An asparagine just beyond a tight proline-serine-glycine turn marked this binding site on GldH, a gliding motility lipoprotein from Bacteroidota. The binder was a 112-residue nanobody, numbered here sequentially along its chain, as is the target, rather than by an antibody scheme. All structures and effects on binding were computed, and none was measured.

Target sequence: MAFILTSCDRNRVFDENKEIQNTVWNRHNIISFKVPVTDTLSINKIFVNIRHGGQYEKSNIYIFINIIDPSGNKLRDTVNCILADDKGKWYGSGLGDIFSCQILYKNNISFPHSGNYTFELEQAMRIDNLKNVEDVGIRVEKIK

Starting nanobody: EVQLVESGGGLVQAGGSLRLSCVASGITVEDNSMAWYRQPPGNERDWVATISEESPKYADSVKGRFTVSRDNAKNTLYLQMNSLEPEDTATYYCWDMKNFIWGQGTLVTVSS

Co-folded model of the target and the binder:
Amino acid sequence: MAFILTSCDRNRVFDENKEIQNTVWNRHNIISFKVPVTDTLSINKIFVNIRHGGQYEKSNIYIFINIIDPSGNKLRDTVNCILADDKGKWYGSGLGDIFSCQILYKNNISFPHSGNYTFELEQAMRIDNLKNVEDVGIRVEKIK
Amino acid sequence: EVQLVESGGGLVQAGGSLRLSCVASGITVEDNSMAWYRQPPGNERDWVATISEESPKYADSVKGRFTVSRDNAKNTLYLQMNSLEPEDTATYYCWDMKNFIWGQGTLVTVSS
């Protein structure tokens, strides 16, 4: 008995993933995460989580990120999630034919005020139905 | 390096006006959603105004009194504050929403 005070993920502020139904991400399917922020002093990283199958057809995935702050202000950003190296080897880790990636979106940031920050993810590839995407998610962690 | 520098704060009598400036480098204010926040003494930062590709938005407490604008040639964000009240006393920060960056702030004190 010595594990009670130890956490495997001590710097996690938020880390959630949502399953893409039938592993096909339609361009109109918005995946939303509500991130409650109470600590405006800590410095954080924000990641986009991607889990994909080995038959995913591209080496990257462009994602639109819409951020809605606690006051309802909205901005739209784009992140290019690089999933494979130049030789087609997947960066992600995992078992079987599923690869899990954490793509750095923002580094060394703090939130301007407390409240719920909504992150909406949309795939931004030039395809209506993007195949072989298992889950997408958002992770926020303290740097310290 | 991205940098935001606020200026134009000072002491003003209630009912008066001030214009705050935020000079940006390393980013382009024209293409970004930019915001003003304020932090009253002893309190958390509060949102004041946002300027984006859409119409500017304002907190209810400043609507009709404050105007946010930008001068793209000078890469500068402005906050025109009219009809100032003592409760407007705060340190004012400009904020780049896309990059999660703000400056060191400029203090506005409104005396009664």

In the starting model, the nanobody's CDR2 met the turn, with T50 hydrogen-bonded to target N73 and K57 to the backbone of target G72. In CDR3, M97 and K98 lay along the strand carrying target L75, while F100 rested against target I67, K106, I109 and F111. Nanobody Y37, W95 and W102 surrounded target P112. Each mutant was built on and compared with the best design so far, called the reference, and all substitutions were in the nanobody.

The mutant S33V scored far above the starting design. In CDR1, serine had only grazed target K74 and L75, whereas valine packed against L75, although framework W47 lost its contact with target N73. A small branched hydrocarbon probably suited the neighboring leucine better than a hydroxyl did. The mutant became the reference.

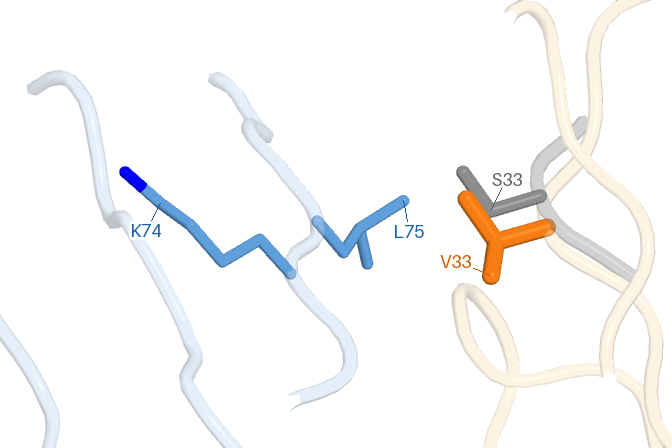
S33V is shown beside target K74 and L75, with the old side chain gray, the new one orange and target residues blue. In every panel, a dashed line is a polar contact in that particular model; the text counts only contacts that most of the models share.

With N32Y/K57R, predicted affinity rose. Position 32 in CDR1 made no stable contact as either residue. At 57, lysine had bonded to the target's G72 backbone, but arginine packed on G72 and hydrogen-bonded to both the S71 backbone and N73. Nanobody K98 also gained a salt bridge to target D77. The broad guanidinium group plausibly spanned the turn better than a single amine, though neither substitution was tested alone. Both were carried forward.

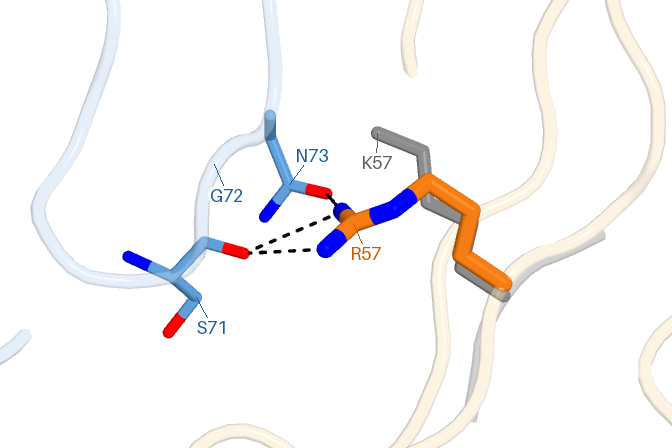
K57R is shown with target S71, G72 and N73.

W95E/M97W scored far below the reference and yielded no reliable model of the complex. In the reference, W95 lay against target P112, and M97 stretched across target I67, D69, N73, K74 and L75. A charge beside the proline or a rigid ring in place of flexible methionine could each have been responsible.

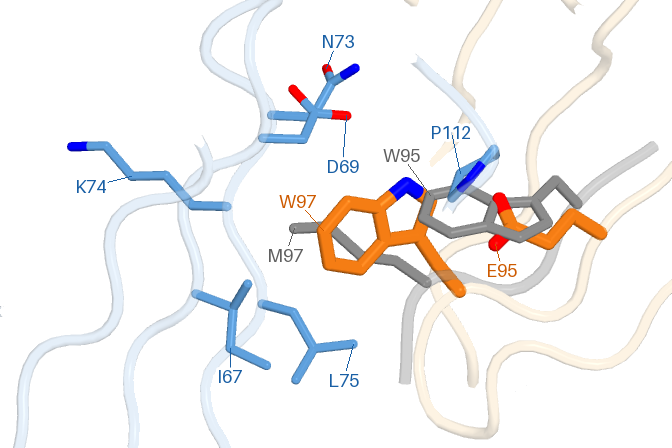
W95E and M97W are shown with target I67, D69, N73, K74, L75 and P112.

M34L left predicted affinity essentially unchanged. Neither side chain at this CDR1 position engaged the target, and the loss of framework W102's contacts with target S110 and F111 carried no evident cost. The reference kept its methionine.

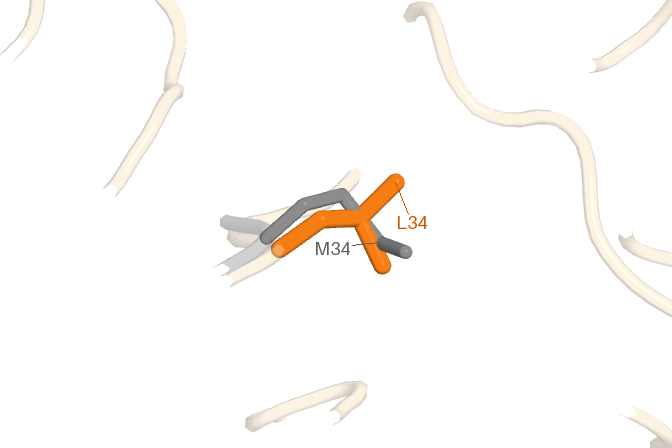
M34L is shown with no target residue near enough to draw.

Predicted affinity fell with R57Q/K98N. Glutamine kept none of arginine's contacts with the turn. Asparagine at 98 still touched target L75 and bonded through its backbone to target K106, but the salt bridge to D77 was gone. Either loss could explain the decline.

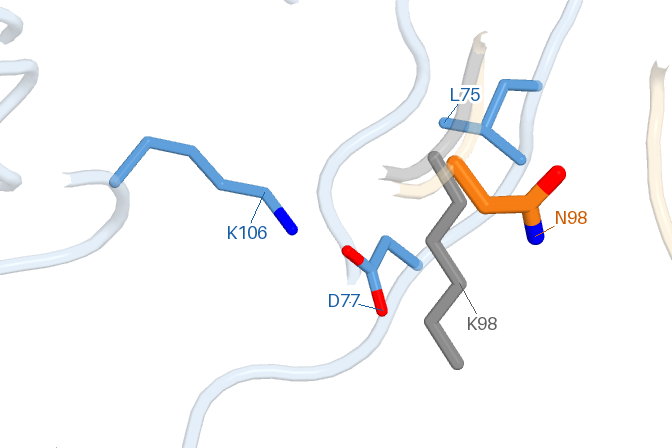
K98N is shown with target L75, D77 and K106.

The CDR3 pair M97L/K98F lowered predicted affinity sharply. Leucine reached target N73 and L75 but missed I67, D69 and K74, which the longer, unbranched methionine had covered. Phenylalanine lay against target D77 with no charge to pair with it, and left L75. The backbone bond to target K106 survived, evidently without compensating.

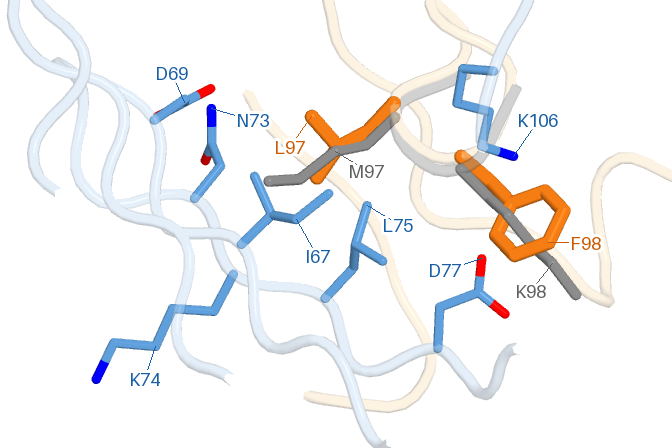
M97L and K98F are shown with target I67, D69, N73, K74, L75, D77 and K106.

V33M/F100L scored far below the reference, and the complex could not be modelled with confidence. V33 only brushed target K74 and L75 in the reference model, while F100 sat against target I67, I109 and F111. Leucine may have underfilled that hydrophobic patch, or methionine may have crowded the strand.

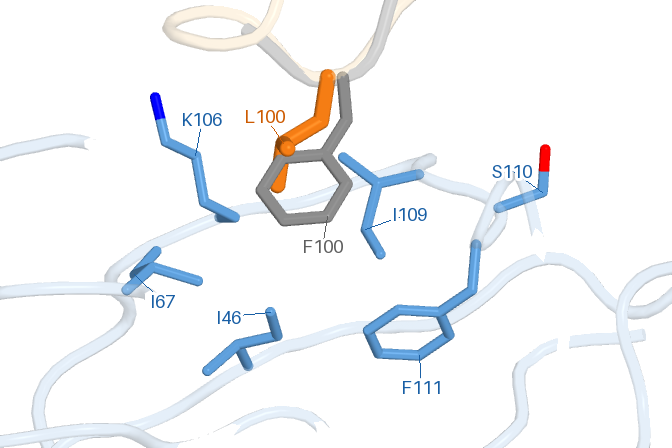
F100L is shown with target I46, I67, K106, I109, S110 and F111.

For W95V/F100M, predicted affinity fell steeply, again without a dependable binding geometry. The pair removed the ring against target P112 and the ring against target I67, I109 and F111. Both replacements were nonpolar, which suggested that size and shape mattered at one or both positions.

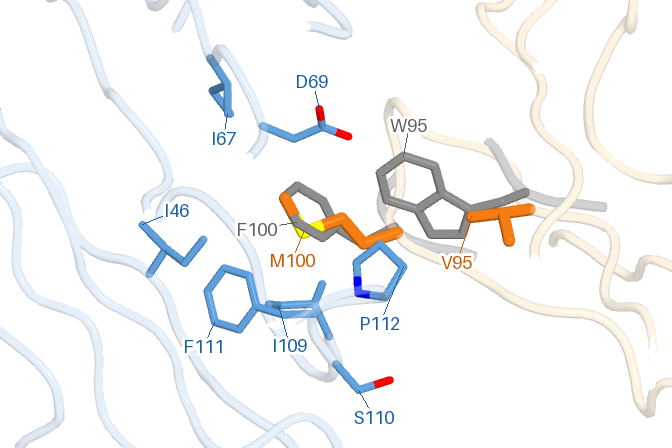
W95V and F100M are shown with target I46, I67, D69, I109, S110, F111 and P112.

The single substitution T50P scored far below the reference. Threonine had both packed against and hydrogen-bonded to target N73, whereas proline, with no hydrogen to donate, scarcely reached it. Nanobody R57 also lost its bond to N73 and its packing on G72. New contacts from nanobody M97 to target I68 and from F100 to target I46 did not offset this. Position 50 thus appeared to support a polar network around the asparagine, although proline may also have distorted the nanobody's strand.

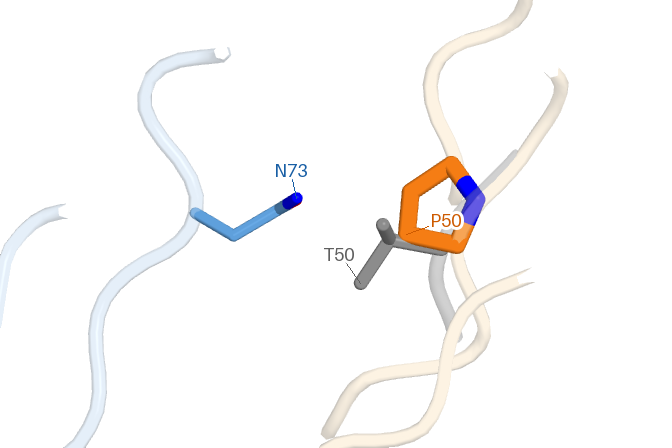
T50P is shown with target N73.

R57T/N99Y brought a large fall in predicted affinity. The short threonine only skimmed target N73 and lost arginine's bonds to the turn. At CDR3 position 99, tyrosine stayed as marginal to target K106 and I109 as asparagine had been. The visible loss was therefore at 57, though a cost from tyrosine could not be excluded.

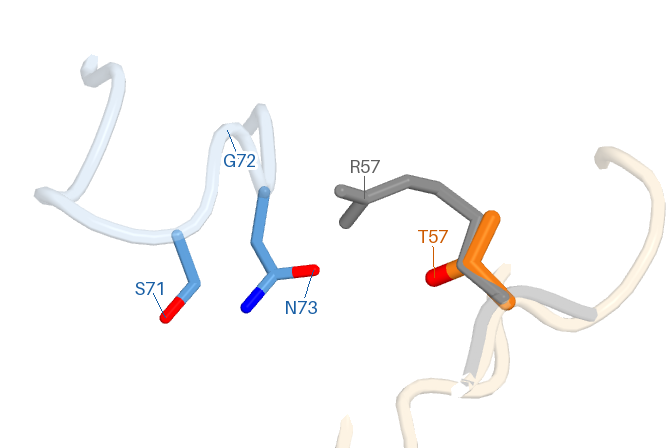
R57T is shown with target S71, G72 and N73.

T50K/R57K scored far below the reference and gave no trustworthy complex. It replaced both CDR2 partners of target N73 at once. Lysine was perhaps too long for threonine's place, and had earlier bonded only to target G72 from position 57.

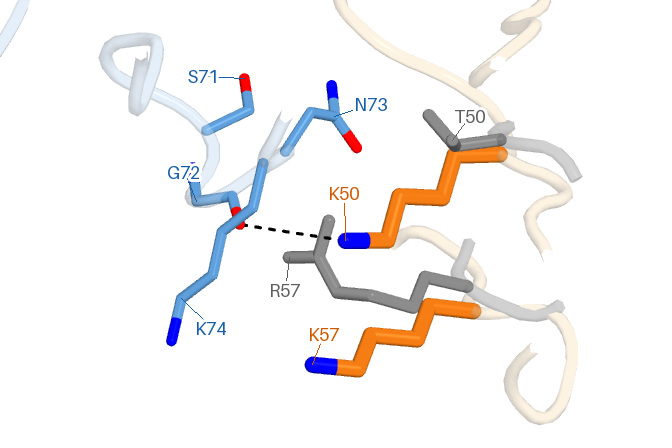
T50K and R57K are shown with target S71, G72, N73 and K74.

With V33T/R57K, predicted affinity dropped markedly. Threonine formed a new hydrogen bond to the target's K74 backbone, while lysine returned to the G72 backbone and gave up S71 and N73. An added bond did not guarantee a gain, and keeping the positive charge at 57 did not keep arginine's contacts.

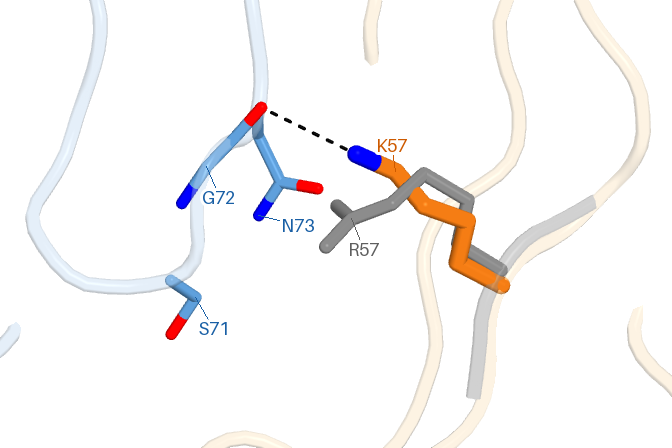
R57K is shown with target S71, G72 and N73.

M97L/F100L also scored far below the reference, with no convincing placement on the target. It changed the residues covering both the target's N73 to L75 strand and its I109 and F111 patch. Each leucine had already appeared in a low-scoring pair, but their separate costs remained unknown.

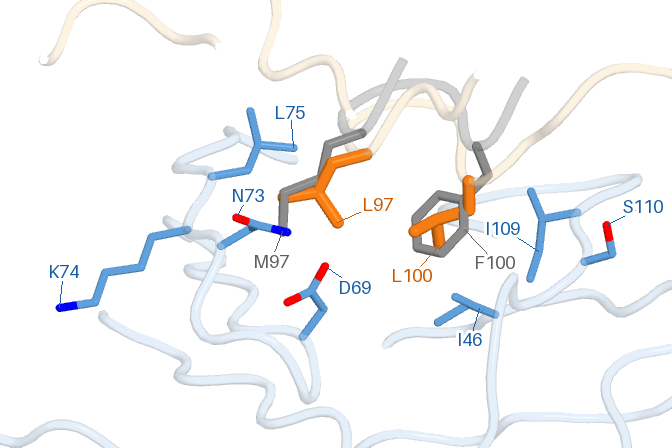
M97L and F100L are shown with target I46, D69, N73, K74, L75, I109 and S110.

M34L/N99D scored above the reference. L34 again made no stable contact, and aspartate, like asparagine, only grazed target K106 and I109. Because M34L alone had been neutral, N99D was the likelier cause. The contacts did not explain the gain, although a negative charge near K106 could have helped at a distance. Both substitutions entered the reference.

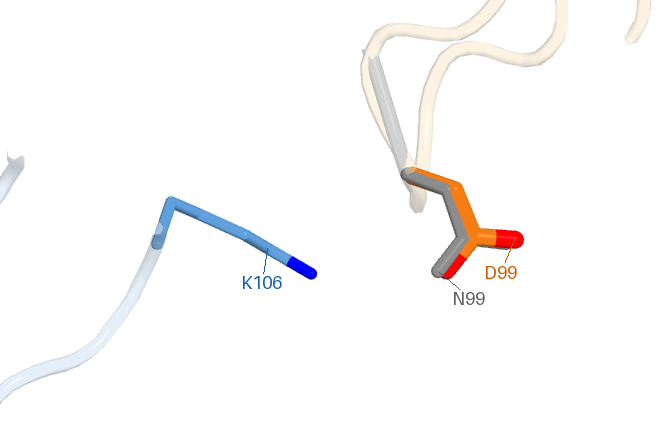
N99D is shown with target K106.

Predicted affinity fell heavily for R57H/F100D, which could not be positioned reliably on the target. Histidine lacked the reach of the arginine that had spanned target S71 to N73. Aspartate put a charge where phenylalanine had packed on target K106, I109 and F111, probably a poor match for so much hydrocarbon.

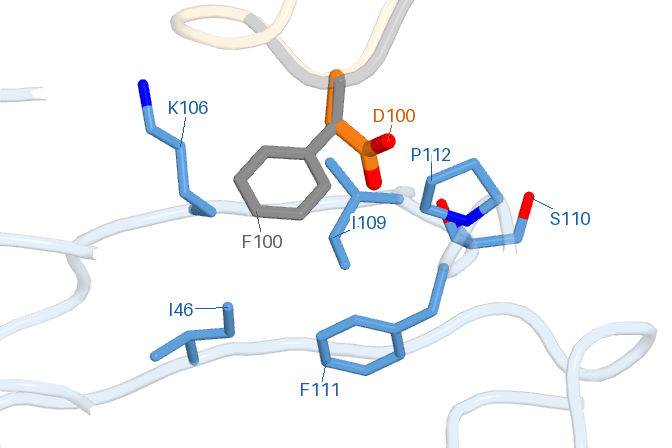
F100D, laid onto the earlier design's pose, is shown with target I46, K106, I109, S110, F111 and P112.

D31T/P56I scored about level with the reference and was not retained. Neither CDR1 position 31 nor CDR2 position 56 held a contact before or after, consistent with both lying outside the interface.

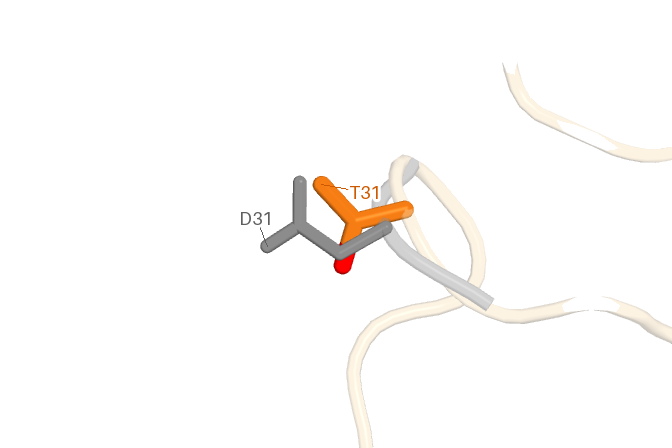
D31T is shown with no target residue near enough to draw.

E30R/T50P scored far below the reference. Position 30 in CDR1 stayed clear of the target. Proline packed against target N73 this time, but the hydrogen bonds to N73 from both nanobody positions 50 and 57 disappeared. The resemblance to T50P alone suggested that packing could not replace those bonds.

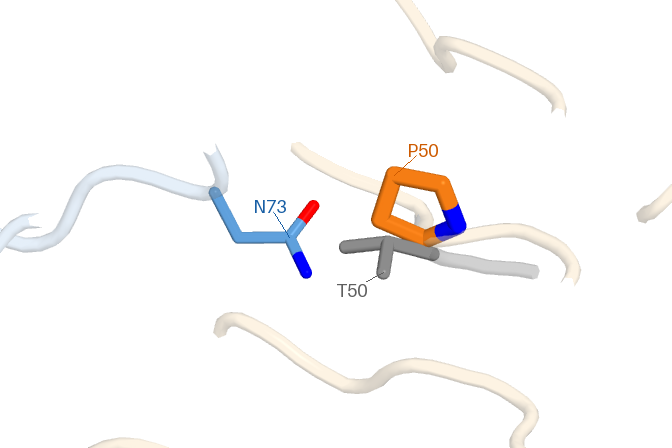
T50P is shown with target N73.

R57L lowered predicted affinity. Leucine made only glancing contact with target G72 and N73, and could bond to neither N73 nor the S71 backbone. This substitution isolated position 57 and supported the inference that the turn favored a long hydrogen-bond donor.

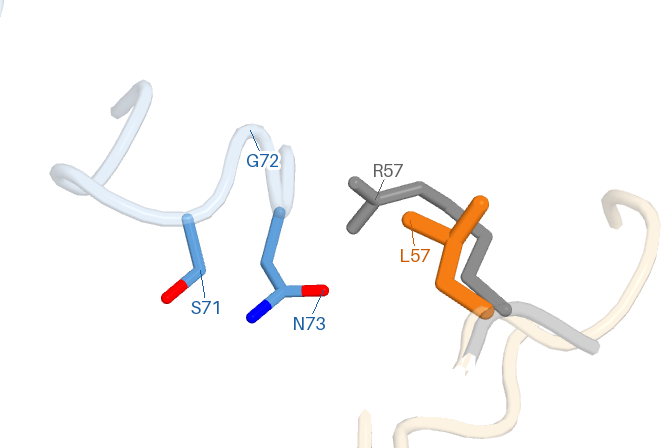
R57L is shown with target S71, G72 and N73.

The best design overall carried N32Y/S33V/M34L/K57R/N99D. It scored far above the starting nanobody, and its interface was predicted with confidence.

Final nanobody: EVQLVESGGGLVQAGGSLRLSCVASGITVEDYVLAWYRQPPGNERDWVATISEESPRYADSVKGRFTVSRDNAKNTLYLQMNSLEPEDTATYYCWDMKDFIWGQGTLVTVSS

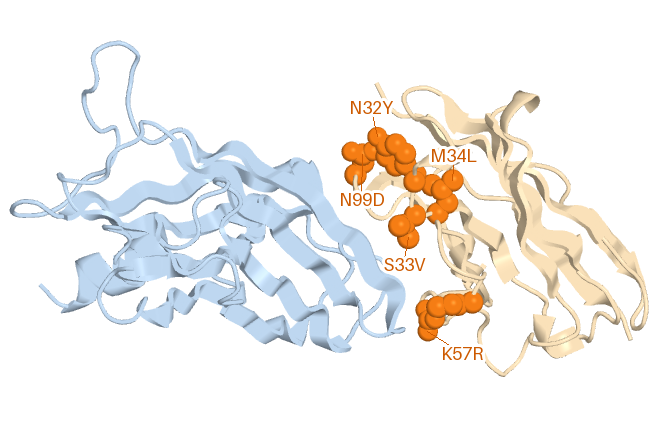
The final complex is shown with the target pale blue, the nanobody pale orange and the side chains that differ from the start as orange spheres.

The predictions favored a binder that met the target's S71 to N73 turn with hydrogen bonds, supplied by threonine at nanobody position 50 and arginine at 57. Along the adjoining strand they favored a small hydrophobic valine at 33 near target L75, a flexible methionine at 97 and a lysine at 98 paired with target D77. Aromatic rings were preferred at 95, against target P112, and at 100, against target I109 and F111, although the evidence for 95, 97, 98 and 100 came from paired substitutions. Aspartate at 99 appeared helpful, while 31, 34 and 56 tolerated the changes tried. The predictions argued against proline at 50, shorter or nonpolar residues at 57, loss of the charge at 98, and smaller or charged replacements for the two rings.